Student: The target is the DNA mismatch repair protein MutT from Bacillota.

Target sequence: MAREIKAELTNMCMIYRGNEVLVQCRTPEKGWPGVTFPGGHVEPGESITQSVIREVREETGLTLDHPVLCGIKDWIEDDGSRYIVFLYKCSTFSGELKSSEEGEVFWVNRAGLPGMNLSSGMEETFEVFFNDGISELSYFREDPDNDWRIVLE

Starting binder: GLTDEELLELFREFRAAYRELMARAGEEDREELARAYIATDAVFAEAFKRLRGPEDASEGMRV

Here is the predicted structure of the unmutated complex.
Amino acid sequence: MAREIKAELTNMCMIYRGNEVLVQCRTPEKGWPGVTFPGGHVEPGESITQSVIREVREETGLTLDHPVLCGIKDWIEDDGSRYIVFLYKCSTFSGELKSSEEGEVFWVNRAGLPGMNLSSGMEETFEVFFNDGISELSYFREDPDNDWRIVLE
Amino acid sequence: GLTDEELLELFREFRAAYRELMARAGEEDREELARAYIATDAVFAEAFKRLRGPEDASEGMRV
Repeated sequence: MAREIKAELTNMCMIYRGNEVLVQCRTPEKGWPGVTFPGGHVEPGESITQSVIREVREETGLTLDHPVLCGIKDWIEDDGSRYIVFLYKCSTFSGELKSSEEGEVFWVNRAGLPGMNLSSGMEETFEVFFNDGISELSYFREDPDNDWRIVLE
Repeated sequence: GLTDEELLELFREFRAAYRELMARAGEEDREELARAYIATDAVFAEAFKRLRGPEDASEGMRV
């Protein structure tokens, strides 16, 4: 039978320079998400890499040069669709940093990340960004009442 | 007690004040203001959680 599934395709980019990373405090609307990295949805008509460059430009004012796919974060939603976050990192960019309606953006020392109010899941996501031996973060639960189980590969 | 709408309005006022201070700040002060913003955002996040209760972990997992 058909092997197609519904998927929600998104991206997230760790922009870095030396020991600093660019973080975002997203503007609260329906919730208070915590500290994250810039990112968003892949739109029709663009490549996944193009979507990263576009999202970062919109949210931070920076124009990335050759962002590199370093892994993925993914799980199956309760409705059976797959949520996929393509994780990119980039240390070459131009332009002037500018916050957007999406939130305020800041350069921070990466050593300070553990002490921040991180969005849920960012701690394990850092494993993909900071460990070249890990390229996938997967979440599993058999039932919506169960806690998520994490697999790093 | 505060409502969700009042908390959001207070945060908008804080953000406006932050942006005004940043525009006038010297280099040293900008780093401190950024740290203060991040810390204040966490305080508001905790206040919001107390008003609404904790969110499903999958909410924060999404981009």

All structures and effects on binding here are a model's predictions, presumably reasonable but not measured.

What does Ile38→Lys in the binder do to binding?

Tutor: It is predicted to weaken binding greatly. Ile38, on helix 2, rests against the target's Phe106 and Met116, and with lysine the binder cannot be placed reliably. A charge is probably unwelcome on that hydrophobic patch. The starting design remains our reference, the best so far.

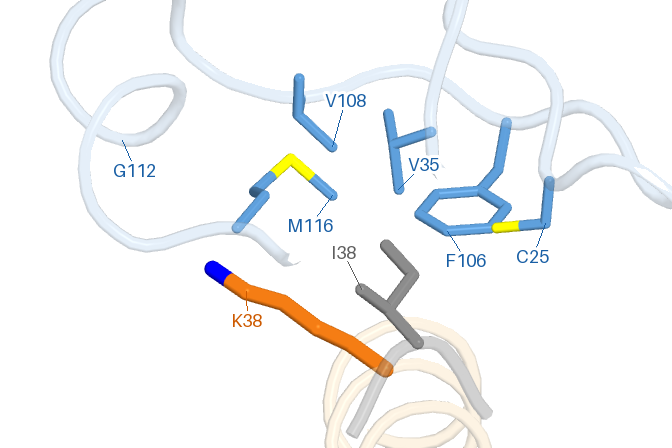
Ile38→Lys near target Phe106 and Met116, with the old side chain gray, the new one orange and target residues blue. Only one of the repeated predictions is pictured each time, with dashes for its possible hydrogen bonds; the text counts only contacts that most of the models share.

Student: What's Arg62→Lys likely to do to binding?

Tutor: Likely nothing. In the binder's tail, either residue lies against the target's Trp75 and Tyr83 and forms a salt bridge with its Glu77, so a long, positive side chain seems to suffice. We keep arginine.

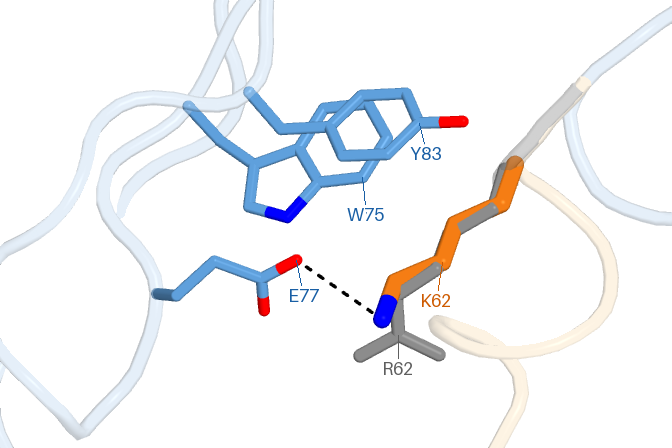
Arg62→Lys beside target Trp75, Glu77 and Tyr83.

Student: Do Tyr18→Gln and Arg62→Glu together weaken or strengthen binding?

Tutor: They weaken predicted binding sharply, leaving no trustworthy bound arrangement. On helix 1, Tyr18 gives up the ring that meets the target's Glu104 and Phe106, while position 62 takes the same charge as its former partner, Glu77. Either could be responsible, and neither is kept.

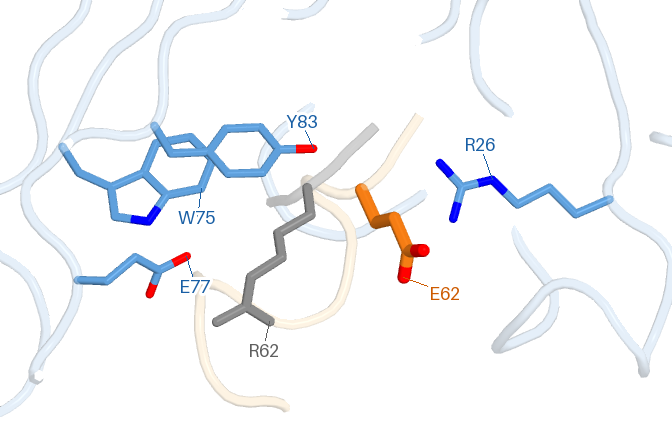
Arg62→Glu with target Arg26, Trp75, Glu77 and Tyr83.

Student: Should Arg52→Ala go into the affinity-maturation round?

Tutor: It's optional; modelled binding seems unaffected. Arg52, on helix 2, only grazes the target's Lys30, and alanine makes no lasting contact, so there is apparently little to lose. The reference stands.

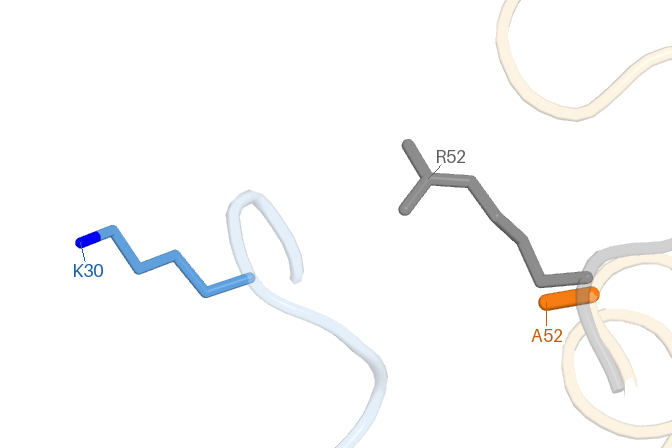
Arg52→Ala near target Lys30.

Student: What does Phe11→Val do to binding?

Tutor: Nothing notable; predicted binding holds steady. Phe11, on helix 1, touches the target's Pro28 and Trp32, while the smaller valine reaches only Pro28. Binder Leu7, Leu8 and Asp41 also lose interactions with Trp32, but a new salt bridge from binder Arg12 to target Glu29 may compensate. Phe11 stays.

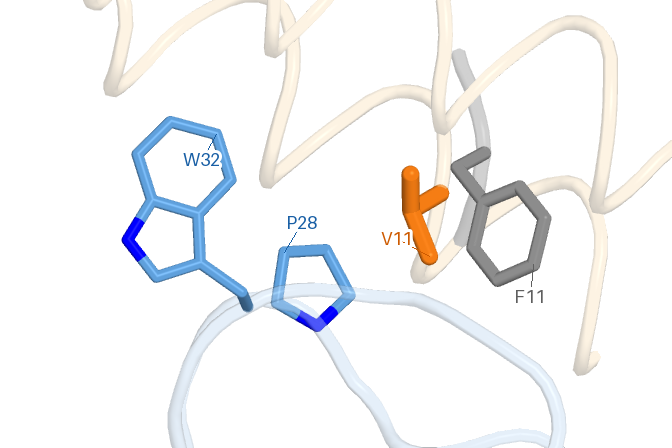
Phe11→Val beside target Pro28 and Trp32.

Student: What's Phe48→Tyr likely to do?

Tutor: Likely diminish binding, in the prediction. Phe48, on helix 2, sits against the target's Gly31 and Trp32. Tyrosine meets Pro28, Trp32 and Pro33 instead, while the binder's helix 1 loses contact with Trp32. The added hydroxyl may favor a different fit against this target loop. We leave it out.

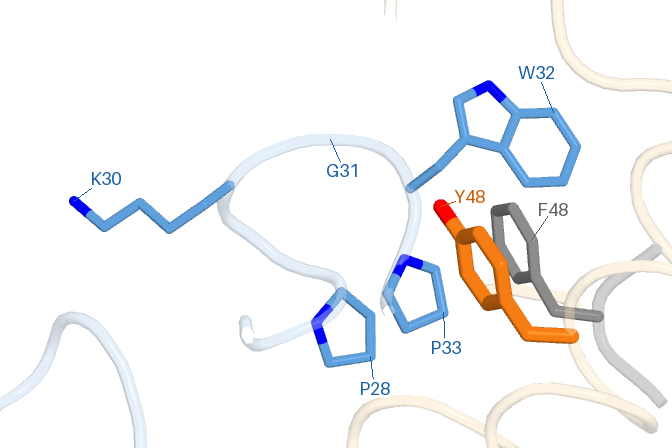
Phe48→Tyr with target Pro28, Gly31, Trp32 and Pro33.

Student: Does Phe48→Gln weaken or strengthen binding?

Tutor: It weakens computed binding, so Phe48 stays. Glutamine touches only the target's Pro33, and helix 1 again parts from Trp32. Both replacements are more polar than phenylalanine, which suggests that this spot prefers a nonpolar side chain.

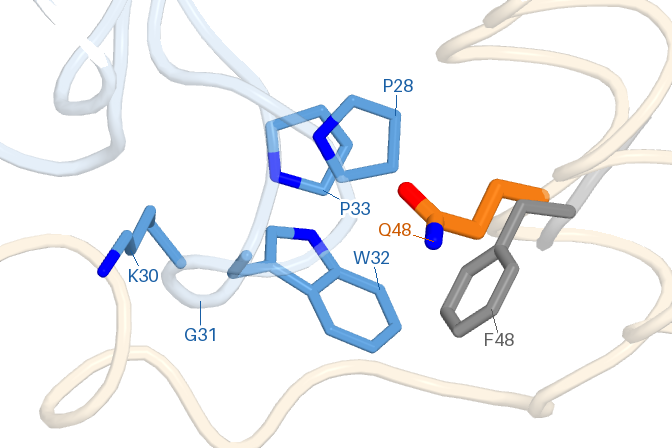
Phe48→Gln with target Pro28, Gly31, Trp32 and Pro33.

Student: Should Arg15→Asp go into the maturation round?

Tutor: No; it seems to undermine predicted binding severely. Arg15, on helix 1, forms a salt bridge with the target's Glu104 and hydrogen bonds with its Thr27 and Ser100 backbone. With aspartate, the binder shifts and position 15 merely brushes target Pro33. Repulsion between the new carboxylate and Glu104 is a plausible cause.

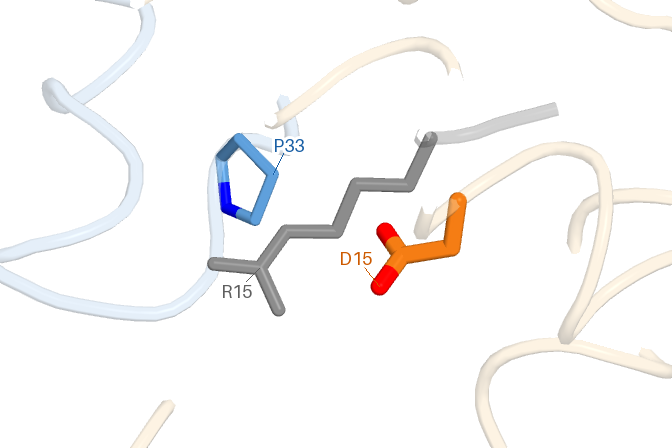
Arg15→Asp near target Pro33, with the old binder laid onto the new pose.

Student: What does Gly60→Thr do to binding?

Tutor: Binding is expected to hold steady. Gly60, on helix 3, hardly reaches the target's Ser119 and Ser120. Threonine contacts Ser120 and hydrogen-bonds to it, but binder Ala57 loses its backbone bond to that serine. It looks like an even trade, and the reference is unchanged.

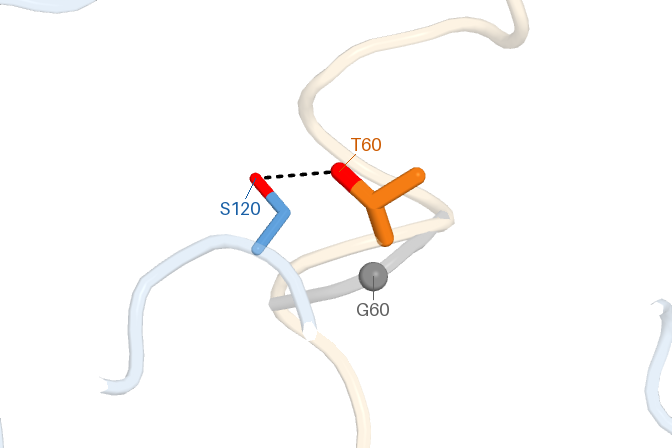
Gly60→Thr beside target Ser120.

Student: What's Leu7→Ser likely to do?

Tutor: Likely reduce binding, as modelled. Leu7, on helix 1, leans on the target's Trp32, whereas serine finds no stable partner. Binder Leu8 and Phe11 also lose that ring, and Asp41 loses its hydrogen bond to it. A small polar residue may support this hydrophobic cluster poorly, so we retain leucine.

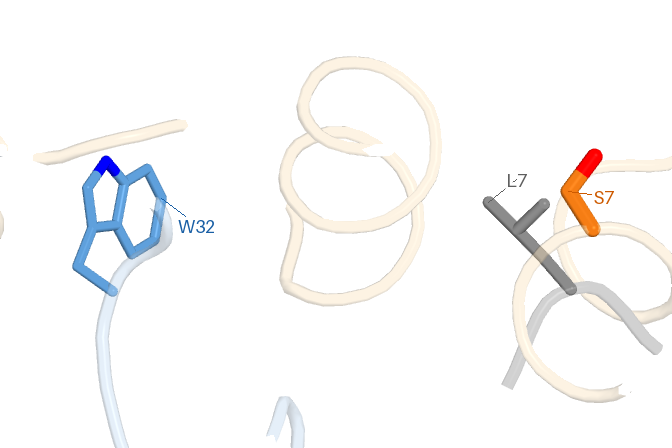
Leu7→Ser near target Trp32.

Student: Do Leu7→Gln and Ala45→Met together weaken or strengthen binding?

Tutor: They are predicted to weaken it. Gln7, like serine, makes no persistent contact. On helix 2, Ala45 touches only target Trp32, while methionine also reaches Pro33 and Asn117, and the binder shifts. Losing leucine could explain both results at position 7, but methionine's own effect cannot be separated. Neither goes forward.

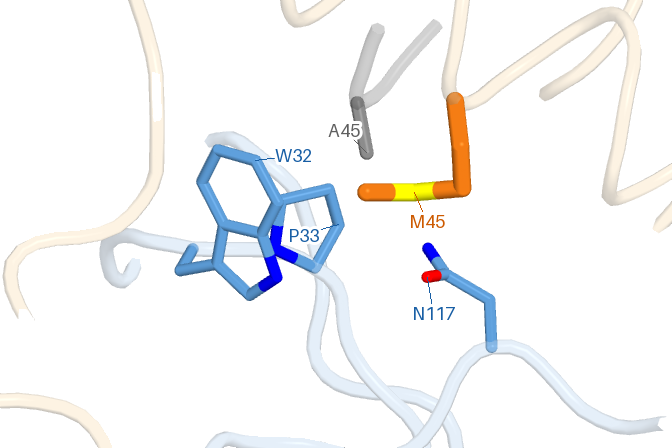
Ala45→Met with target Trp32, Pro33 and Asn117.

Student: Should Phe44→Arg go into the maturation round?

Tutor: No; computed binding suffers badly. Phe44, on helix 2, lies against the target's Trp32, while arginine only skims Pro33, and helix 1 loses Trp32 too. Putting a charge in place of an aromatic ring probably disrupts the nonpolar surface that the binder offers this loop.

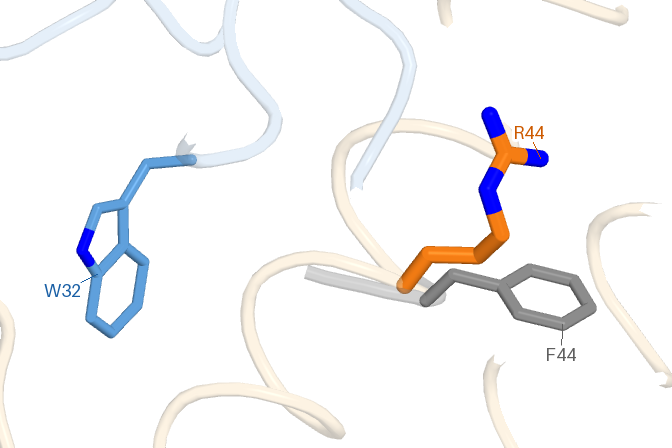
Phe44→Arg near target Trp32.

Student: What does Asp56→Ala do to binding?

Tutor: It strengthens predicted binding, and this variant becomes the reference. Asp56, on helix 3, has only a glancing contact with target Arg141, whereas alanine settles against target Trp32. A methyl group probably suits that ring better than a carboxylate. Binder Leu8 and Arg12 also engage target Glu29, the arginine through a salt bridge. Helix 1 loses Trp32 here as well, so that loss alone cannot explain the earlier setbacks.

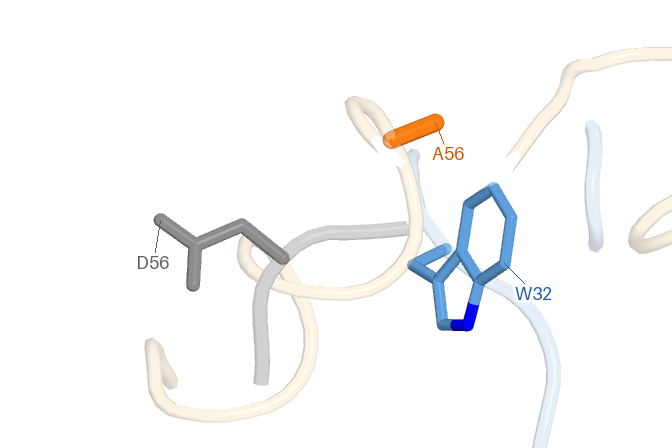
Asp56→Ala near target Trp32, with the old binder laid onto the new pose.

Student: What's Asp41→Tyr likely to do on top of that?

Tutor: Likely enhance binding, by the prediction. In the current reference, Asp41 on helix 2 touches only the target's Cys25. Tyrosine fits against Cys25, Arg26, Gly34 and Val35, and hydrogen-bonds to the backbones of Arg26 and Gly34. It seems to fill space that aspartate leaves empty while satisfying polar backbone groups. Elsewhere, binder Ala45 meets target Asn117, and binder Arg62 gains a salt bridge to target Glu8. Tyr41 joins the reference.

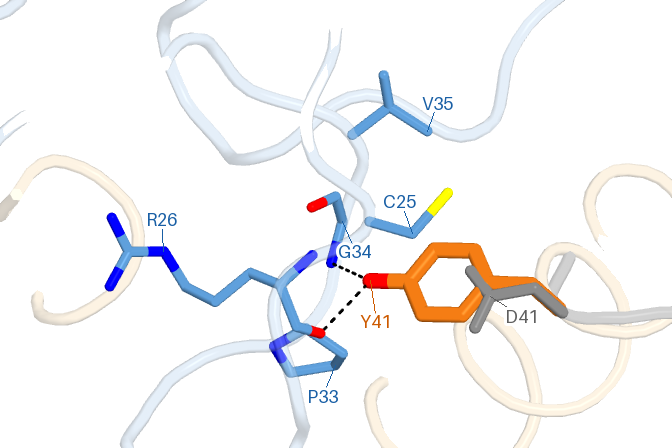
Asp41→Tyr among target Cys25, Arg26, Gly34 and Val35.

Student: Do Arg15→Leu and Ser58→His together weaken or strengthen binding?

Tutor: They strengthen modelled binding, and both enter the reference. Leu15 still rests on the target's Glu104, though it gives up arginine's salt bridge there and the hydrogen bond to the Ser100 backbone. On helix 3, Ser58 scarcely meets target Trp148, while histidine lies against Trp75 and Trp148 and hydrogen-bonds to Glu77. Those contacts could account for the gain, but neither mutation is tested alone. Given the aspartate variant, avoiding a negative charge at position 15 may matter more than keeping a positive one.

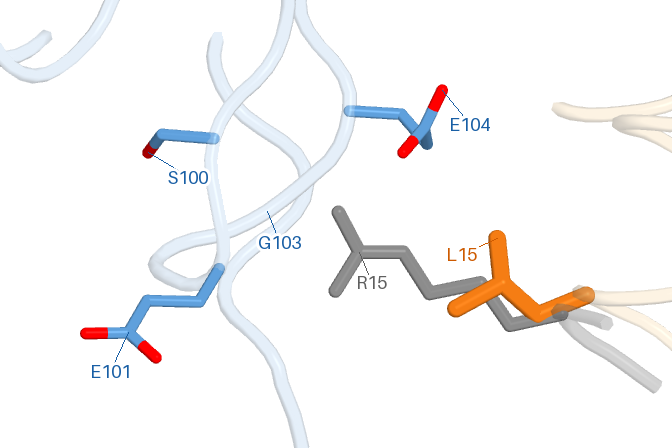
Arg15→Leu beside target Ser100, Glu101 and Glu104.

Student: Should Ala34→Val go into the maturation round?

Tutor: It's optional; predicted binding seems unaffected. Both side chains reach from helix 2 to the target's Phe106, and valine's extra bulk finds no new partner. The reference keeps alanine.

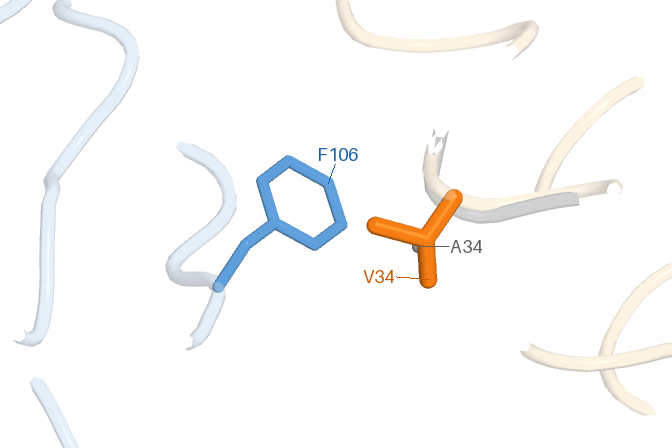
Ala34→Val beside target Phe106.

Student: Which design comes out best overall?

Tutor: The one carrying Arg15→Leu, Asp41→Tyr, Asp56→Ala and Ser58→His. It is predicted to bind far better than the starting design, with a confidently modelled interface.

Final binder: GLTDEELLELFREFLAAYRELMARAGEEDREELARAYIATYAVFAEAFKRLRGPEAAHEGMRV

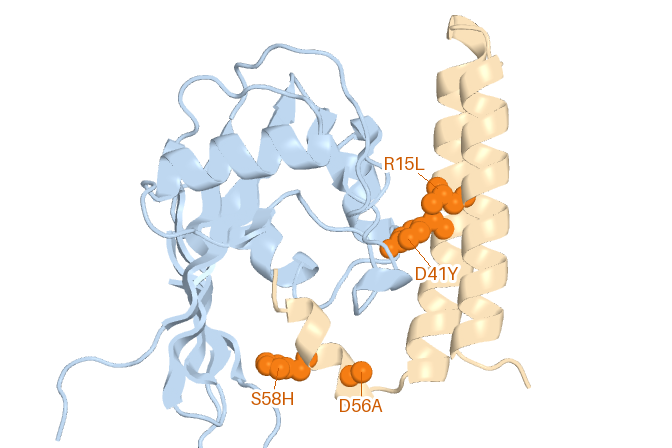
The whole final complex, with the target pale blue, the binder pale orange and the side chains that differ from the start as orange spheres.

Student: So what does this target want from a binder?

Tutor: The predictions favor hydrophobic and aromatic cover for the target's Phe106, supplied by binder Tyr18, Ala34, Tyr37 and Ile38. Nearby, they favor tyrosine at binder position 41, combining broad packing with hydrogen bonds to the target's backbone.

Along the target loop from Pro28 to Pro33, they prefer nonpolar side chains, with binder Phe48 against the prolines and a small Ala56 against Trp32. Binder Leu7 and Phe44 also seem worth keeping, although neither is a direct contact in the final complex.

At the binder's far end, His58 and Met61 lie against target aromatics, including Trp75, while Val63 tucks against the target's Thr10 and Val85. A positive residue at position 62 pairs with target Glu77, and binder Arg12 and Arg19 pair with target Glu29 and Glu104. Leu15 and His58 are favored as a pair.

The predictions argue against positive charges at binder positions 38 and 44, more polar residues at 7 and 48, and a negative charge at 15. They also disfavor combining glutamine at 18 with glutamate at 62.